Target, a Pseudomonas Immunity protein 30 domain-containing protein: MSLKNQLHKYSQLESNTAIDEFTDTLKKMALTGDRQYITEMLSYLDDESENVDVMKDIVGMAESFNVEDYIKAVLDSTIPLAEKSPDWLDYIIYRITNSEQYTTAYKNTLQLHSKKKEISNQLRMFLIRNPEKNKSIEFILQ

Starting antibody Fv: VH: EVTLKESGPALVKPTQTLTLTCTFSGFSLSRFADGVGWIRQPPGKALEWLANIDSKNHKFYNPSLKNRLTISKDTSKNQVVLTMTNMDPVDTATYYCARVEGYDKLVWGQGTMVTVSS VL: DIQMTQSPSSLSASVGDRVTITCLASEDKNAPAAWYQQKPGKAPKLLIYANDHLESGVPSRFSGSGSGTDYTLTISSLQPEDFATYYCQQDDFGVITFGGGTKVEIK

Predicted starting complex, target first:
């Protein structure tokens, strides 16, 4: 069974066994280093989930990848996440902007992104909710 | 002005459950990144984080104390409540409530001393 | 879980000295660091957050630096009011860890 199918199988998080299997699958995906898994992991973020520790594990496993691969996946996932799970998206952007390295990678990758305009609008909305990030967001949007 | 005030018993007997209330003003728990946490400090010793609760009711616990702690909030009263079970003399400390802003900033209350003895 | 190893545990310095305090995180979790000052009988006060951002109202002689696992608080010219205990802190997904503290005493 592919890792993508295995992750989906346990994604309802309905038992301790499903949670353990889901988390073990995230770890297996991260160990491969294959960038395609980052977007897959992020797609399971859910603002309505009571399994906050699992949601945090998703973000942590995504962050374990190479900086540029992680940032590309975050940008690619921004519009879907803004619709489905805006609170987890805010958490991700907040964490990125706490790091000069990640903020710079975000700016550079955004400049070349096909959805630059739409993502830039999401960052402006993020700034309204998180005004203390003004310097970081203005730097990104220069 | 942000204020946080801790209230609860000054003296607790071993095995009893400690309940502490933090009453805050000057801010609200409106953003995903905002929260209220509890930290303790035994006399003459380092700070030890206990628990946080955020605006979405996510609860975070020190892993070494997780089985003894419960955190909850009442946003209508601007209060956060910490419960710690099975108190022991080693739990004697000043207990602080703190505003959590952006996950990395703490703004502290004055603290309340809790002594655990027979 | 991240462990924060803070050094030195204490130091003696004179007014006007440059003071450097370090914290080493046990893992690189890309977690932000903060620094607090605590005077006897008082609650800790925030100095630096997000590794190197100075909190409003904190004198510019305080600065923070570092990333990854190595973090530093610097006081460029120690003043009489700076004799206190200093703590570093990291937040890893809502799990907070403090360093053991550094007591700065008058020489």
């Amino acid at each position: 069974m592919s890792l993508k199918n295995q992750l989906h199988k346990y994604s309802q998080l309905e038992s301790n066994t499903a949670i353990d299997e889901f988390t073990d699958t995230l770890k297996k995906m991260a160990l491969t280093g294959d960038r395609q898994y980052i977007t897959e992991m992020l797609s399971y973020l859910d603002d309505e989930s009571e399994n906050v520790d699992v949601m945090k594990d998703i973000v942590g496993m995504a962050e374990s990848f190479n900086v540029e691969d992680y940032i590309k996946a975050v940008l690619d996932s921004t519009i879907p996440l803004a619709e489905k799970s805006p609170d987890w998206l805010d958490y991700i952007i907040y964490r990125i902007t706490n790091s000069e390295q990640y903020t710079t990678a975000y700016k550079n990758t955004l400049q070349l992104h096909s959805k630059k305009k739409e993502i830039s609008n999401q960052l402006r909305m993020f700034l309204i909710r998180n005004p203390e990030k003004n310097k970081s967001i203005e730097f990104i949007l220069q | 002005e942000v204020t946080l005030k801790e209230s609860g018993p000054a003296l607790v007997k071993p095995t009893q459950t400690l309940t502490l209330t933090c009453t805050f003003s000057g801010f609200s728990l409106s953003r995903f990144a905002d929260g209220v946490g509890w930290i303790r400090q035994p006399p003459g010793k380092a700070l030890e984080w206990l628990a946080n609760i955020d605006s979405k009711n996510h609860k975070f616990y020190n892993p070494s104390l997780k089985n003894r702690l419960t955190i909850s909030k009442d946003t209508s009263k601007n209060q956060v409540v910490l419960t710690m079970t099975n108190m022991d003399p080693v739990d004697t400390a000043t207990y602080y409530c703190a505003r959590v802003e952006g996950y990395d900033k703490l703004v502290w209350g004055q603290g309340t001393m809790v002594t655990v003895s027979s | 879980d991240i462990q924060m190893t803070q050094s030195p545990s204490s130091l003696s310095a004179s007014v006007g000295d440059r003071v450097t305090i370090t914290c080493l995180a046990s893992e690189d979790k890309n977690a932000p660091a903060a620094w607090y000052q605590q005077k006897p009988g008082k609650a800790p006060k925030l100095l630096i957050y997000a590794n190197d951002h100075l909190e409003s109202g904190v004198p510019s002689r305080f600065s923070g630096s570092g990333s990854g696992t190595d973090y530093t608080l610097t006081i460029s010219s120690l003043q009489p009011e700076d004799f206190a205990t200093y703590y570093c802190q990291q937040d890893d997904f809502g799990v907070i860890t403090f360093g053991g503290g550094t007591k700065v005493e008058i020489k």

The site is mostly helical. Aromatic W88, Y91 and Y94 lie among charged and polar residues, including D87, D90, R95 and N98, and a loop contributes E132. Numbering is sequential along each chain; binder residues are marked VH or VL, and unmarked residues are the target's. All structures are computed, and every verdict on binding is a prediction drawn from a modelled interface, not a measurement.

The first mutant, VH R31K, replaces a CDR-H1 arginine that forms a salt bridge with E132. The modelled interaction gets stronger, making this the incumbent, the best design so far and the base for further substitutions. The lysine has no lasting contact with the target, so the contacts do not explain the gain.

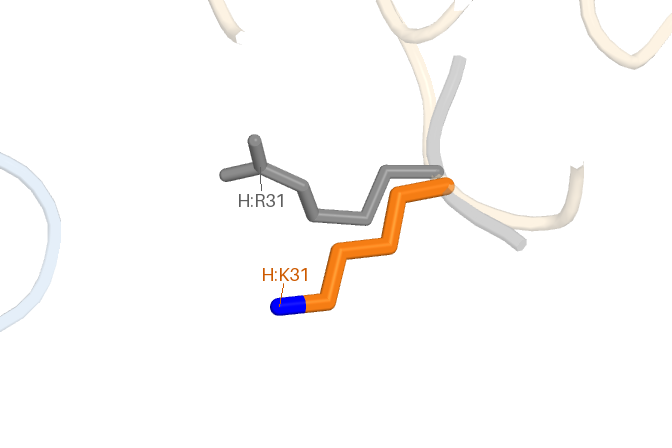
VH R31K, with the old side chain gray and the new orange; target residues, blue in close-ups, are too distant to appear here. Each close-up shows one of several predicted models, with close polar atoms joined by dashes; the text counts only contacts that most of the models share.

VH Y103N replaces a CDR-H3 tyrosine lying against Y91 and Y94. The modelled interaction becomes far weaker. No reliable pose emerges, so lost aromatic packing is only a plausible cause.

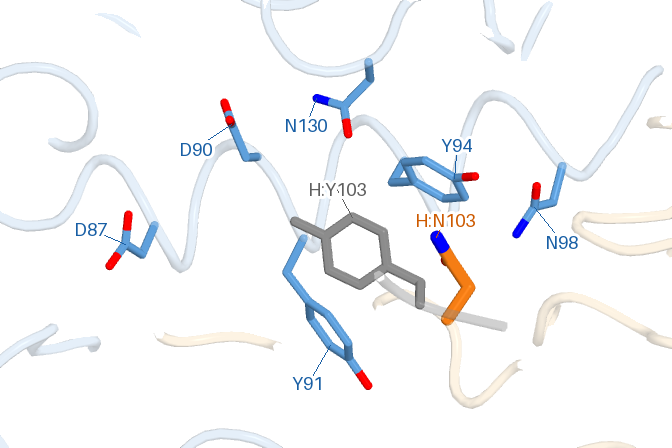
VH Y103N, with D90, Y91 and Y94.

In CDR-L1, VL P32S removes a proline resting on Y94 and N98. This strengthens the modelled interaction and is kept. Serine only grazes those residues, but VH Y103 gains a hydrogen bond to D90 and VL A50 meets E132. A more flexible loop may let the surrounding interface settle.

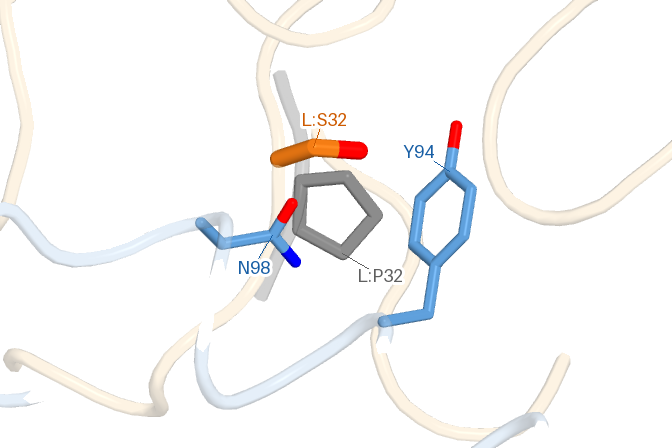
VL P32S, with Y94 and N98.

VH Y103N recurs on this incumbent, where the tyrosine bonds to D90 as well as touching Y91 and Y94. The result is a much weaker modelled interaction. Asparagine retains only Y94, and is probably too short to do the work of the ring and its hydroxyl.

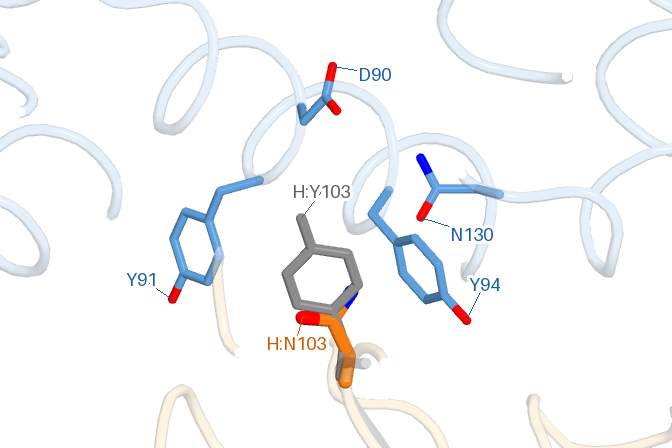
VH Y103N, with D90, Y91, Y94 and N130.

The next mutant pairs VH F32A with VL N30G. The CDR-H1 phenylalanine lies against D87 and W88; the CDR-L1 asparagine touches R95 and bonds through its backbone to N98. The modelled interaction weakens sharply. That backbone bond survives, but these positions lose W88 and R95, and VH Y103 releases D90. Either truncation could be costly by leaving surface uncovered.

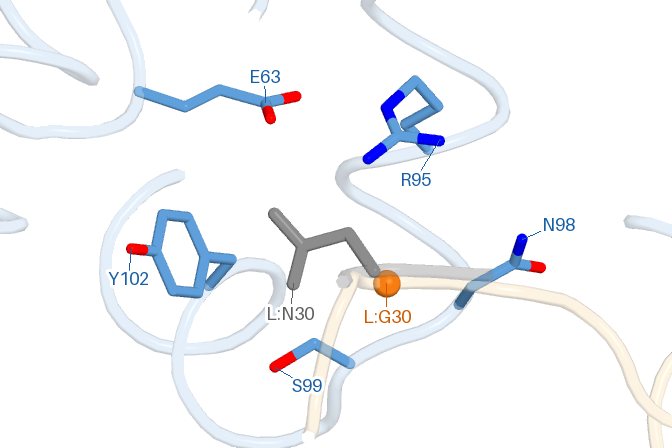
VL N30G, with R95 and N98.

VH Y103E alters the tyrosine at D90, Y91 and Y94, while VL N51T replaces a CDR-L2 residue that brushes N98. Together they leave the modelled interaction far weaker. Glutamate still touches both rings but has no bond to D90, and threonine makes no stable contact. A carboxylate near acidic D90 is a likely liability, though its effect is not isolated.

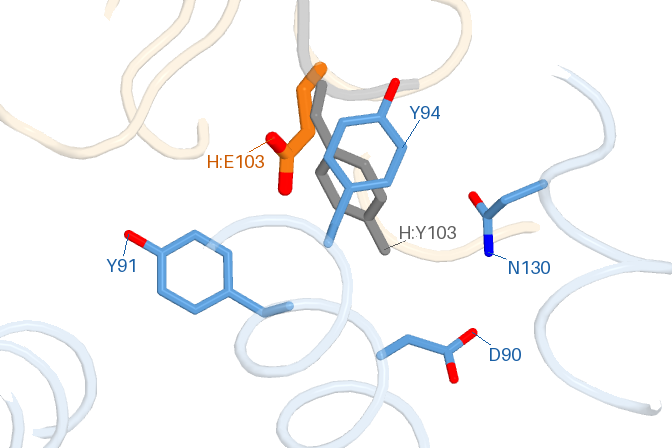
VH Y103E, with D90, Y91 and Y94.

VH K105R changes a CDR-H3 lysine with no settled partner, and VL N30L changes the asparagine at R95 and N98. The modelled interaction grows stronger, and both enter the incumbent. Arginine forms a salt bridge with E132, while leucine keeps the old contacts and also reaches E63 and Y102. Either gain may help offset losses elsewhere, including the bridge from VH K56 to D87.

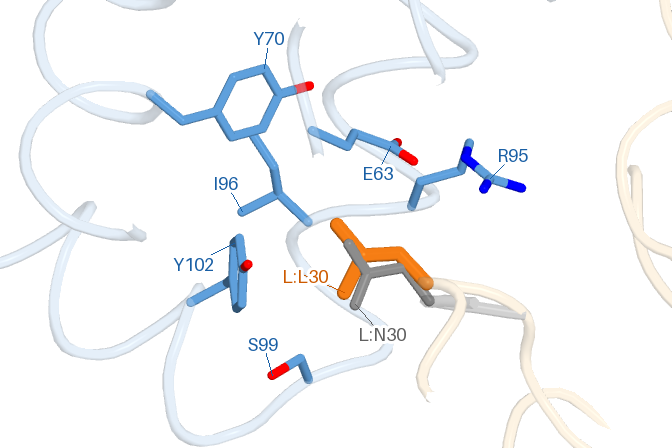
VL N30L, with E63, R95 and Y102.

VL A31L and VL H53Y replace a CDR-L1 alanine that grazes N98 and a CDR-L2 histidine lying against E132. A stronger modelled interaction follows, so both are carried forward. Leucine skims Y91, R95 and N98, and tyrosine stays on E132. The benefit may be indirect, since the backbones of VL K29 and VL D92 gain hydrogen bonds to R95 and target K56, respectively.

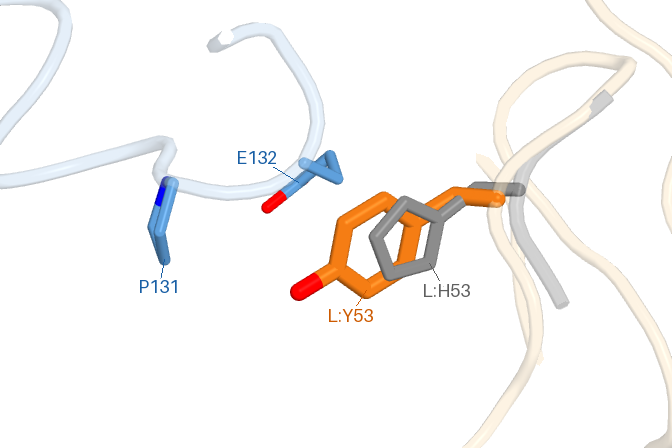
VL H53Y, with P131 and E132.

VL L30V shortens the leucine spanning E63, R95 and Y102, and VL S32H enlarges the serine beside N98. The modelled interaction is much weaker. The pose shifts: valine loses its hold, histidine bonds to the backbone of G60, and VH R105 parts from E132. The altered loop apparently no longer fits its former seat.

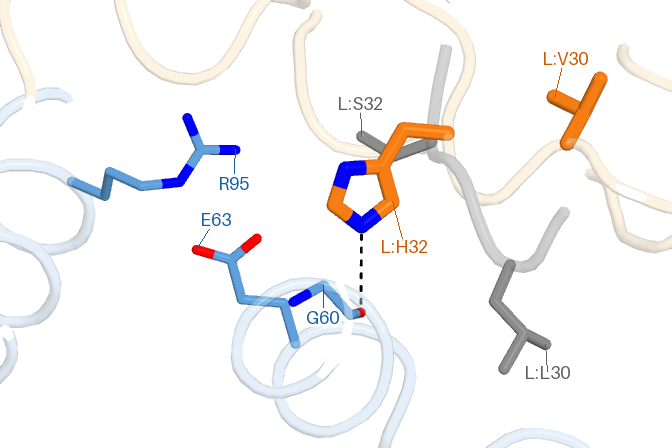
VL L30V and VL S32H, with G60, E63 and R95, the old binder overlaid on the new pose.

VH D104T removes a CDR-H3 aspartate that hydrogen-bonds to Y94 and sits near the like charge of E132; VL Y53I replaces a ring resting on E132. This pair greatly weakens the modelled interaction. Isoleucine still meets E132, but threonine disengages, and the links from VH Y103 to D90 and VH R105 to E132 disappear. The aspartate may help position its loop.

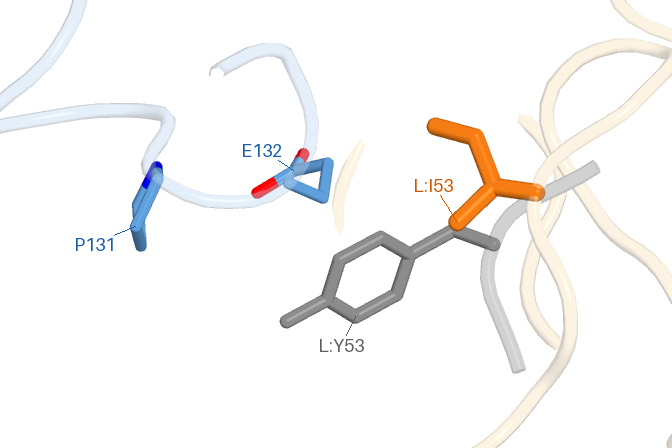
VL Y53I, with P131 and E132.

VL L30Y and VL F93W enlarge the leucine at E63, R95 and Y102 and a CDR-L3 phenylalanine touching the target's V52, K56, W88 and Y91. The modelled interaction gets weaker. Both positions keep their partners, and tyrosine adds a hydrogen bond to Y102, while VL N51 loses its bond to the N98 backbone. Crowding is possible, but the contacts offer little explanation.

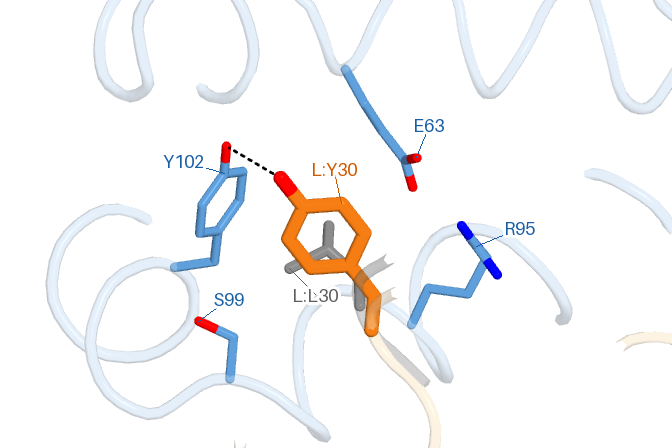
VL L30Y, with E63, R95 and Y102.

VL Y49F removes the hydroxyl from a framework tyrosine lying against E132. The modelled interaction is essentially unchanged, and the incumbent stays. Phenylalanine makes the same contact, suggesting that the hydroxyl adds little.

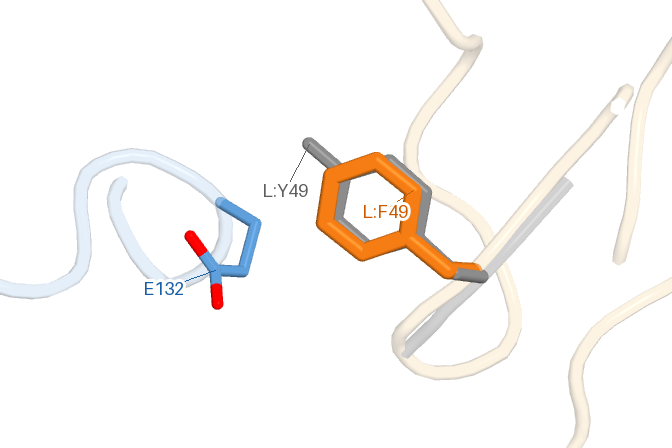
VL Y49F, with E132.

VH F32R replaces the ring at D87 and W88, alongside VL S32H at the serine touching N98. The modelled interaction weakens. Arginine forms salt bridges with D87 and D90 but leaves W88 and approaches positively charged R129. Histidine bonds to N98, while VH D104 loses Y94. The new polar contacts may not repay the lost packing and added repulsion.

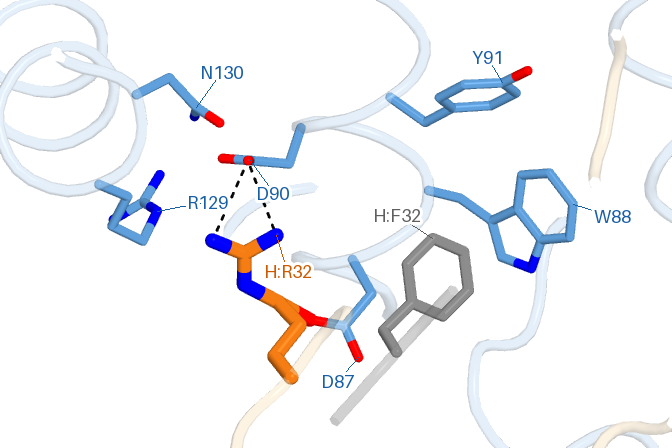
VH F32R, with D87, W88, D90 and R129.

VL L30H exchanges only the leucine at E63, R95 and Y102. The modelled interaction holds about level, and leucine is retained. Histidine keeps those partners and the backbone bond to N98, so reach may matter more here than hydrophobicity.

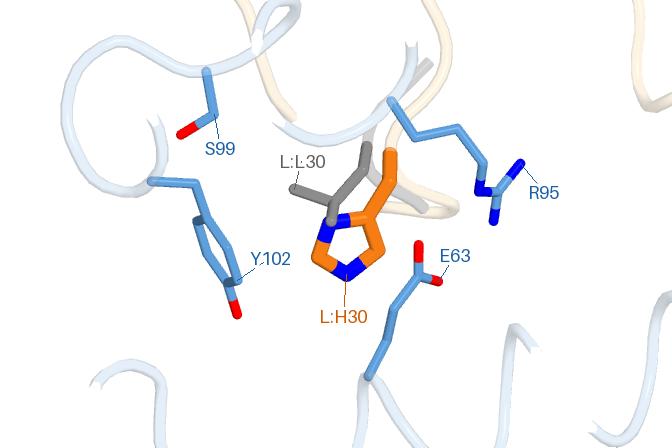
VL L30H, with E63, R95 and Y102.

VL L30Q changes the same leucine, and VL F93L replaces the ring against the target's V52, K56, W88 and Y91. The modelled interaction comes out far weaker. Glutamine bonds to the I96 backbone but loses E63; the new leucine trades V52 and W88 for V59 and R95. VH Y103 also loses D90. The missing ring is a plausible cause, though glutamine may share the blame.

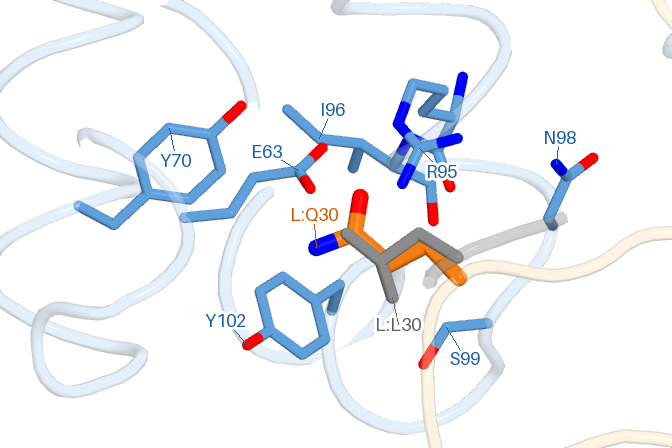
VL L30Q, with R95, I96, N98 and Y102.

The best design carries VH R31K and VH K105R with VL N30L, VL A31L, VL P32S and VL H53Y. Its interface is confidently predicted, and its modelled interaction is far stronger than that of the starting Fv.

Final sequence: VH: EVTLKESGPALVKPTQTLTLTCTFSGFSLSKFADGVGWIRQPPGKALEWLANIDSKNHKFYNPSLKNRLTISKDTSKNQVVLTMTNMDPVDTATYYCARVEGYDRLVWGQGTMVTVSS VL: DIQMTQSPSSLSASVGDRVTITCLASEDKLLSAAWYQQKPGKAPKLLIYANDYLESGVPSRFSGSGSGTDYTLTISSLQPEDFATYYCQQDDFGVITFGGGTKVEIK

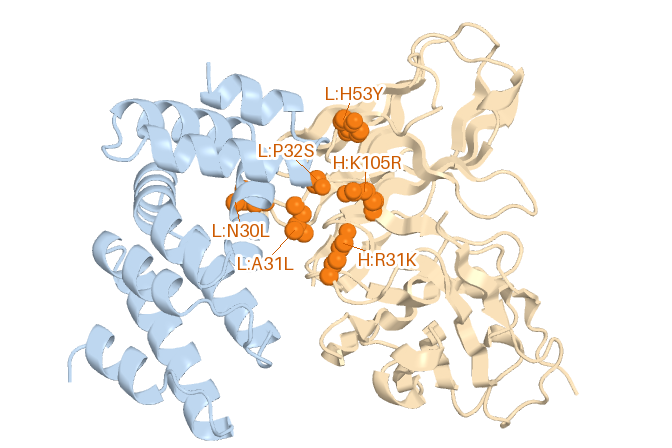
The final complex, target pale blue and binder pale orange, with side chains that differ from the start as orange spheres.

The predictions favor aromatic side chains against this target's aromatic helical surface. The clearest case is VH Y103, which meets Y91 and Y94 and bonds to D90. Paired substitutions also support phenylalanine at VH 32 and VL 93, both against W88, along with VH D104 at Y94 and VH R105 opposite E132. Rings at VL 49 and VL 53 flank that glutamate, and either tyrosine or phenylalanine serves at VL 49. In CDR-L1, the models prefer leucine or histidine at VL 30, reaching E63, R95 and Y102, and serine over proline at VL 32.

They disfavor a short polar residue at VH 103 and, with less certainty about individual causes, an acid there, a small residue at VL 30, histidine at VL 32, or replacement of either phenylalanine. An added hydrogen bond or salt bridge does not ensure stronger predicted binding when existing contacts are lost along the way.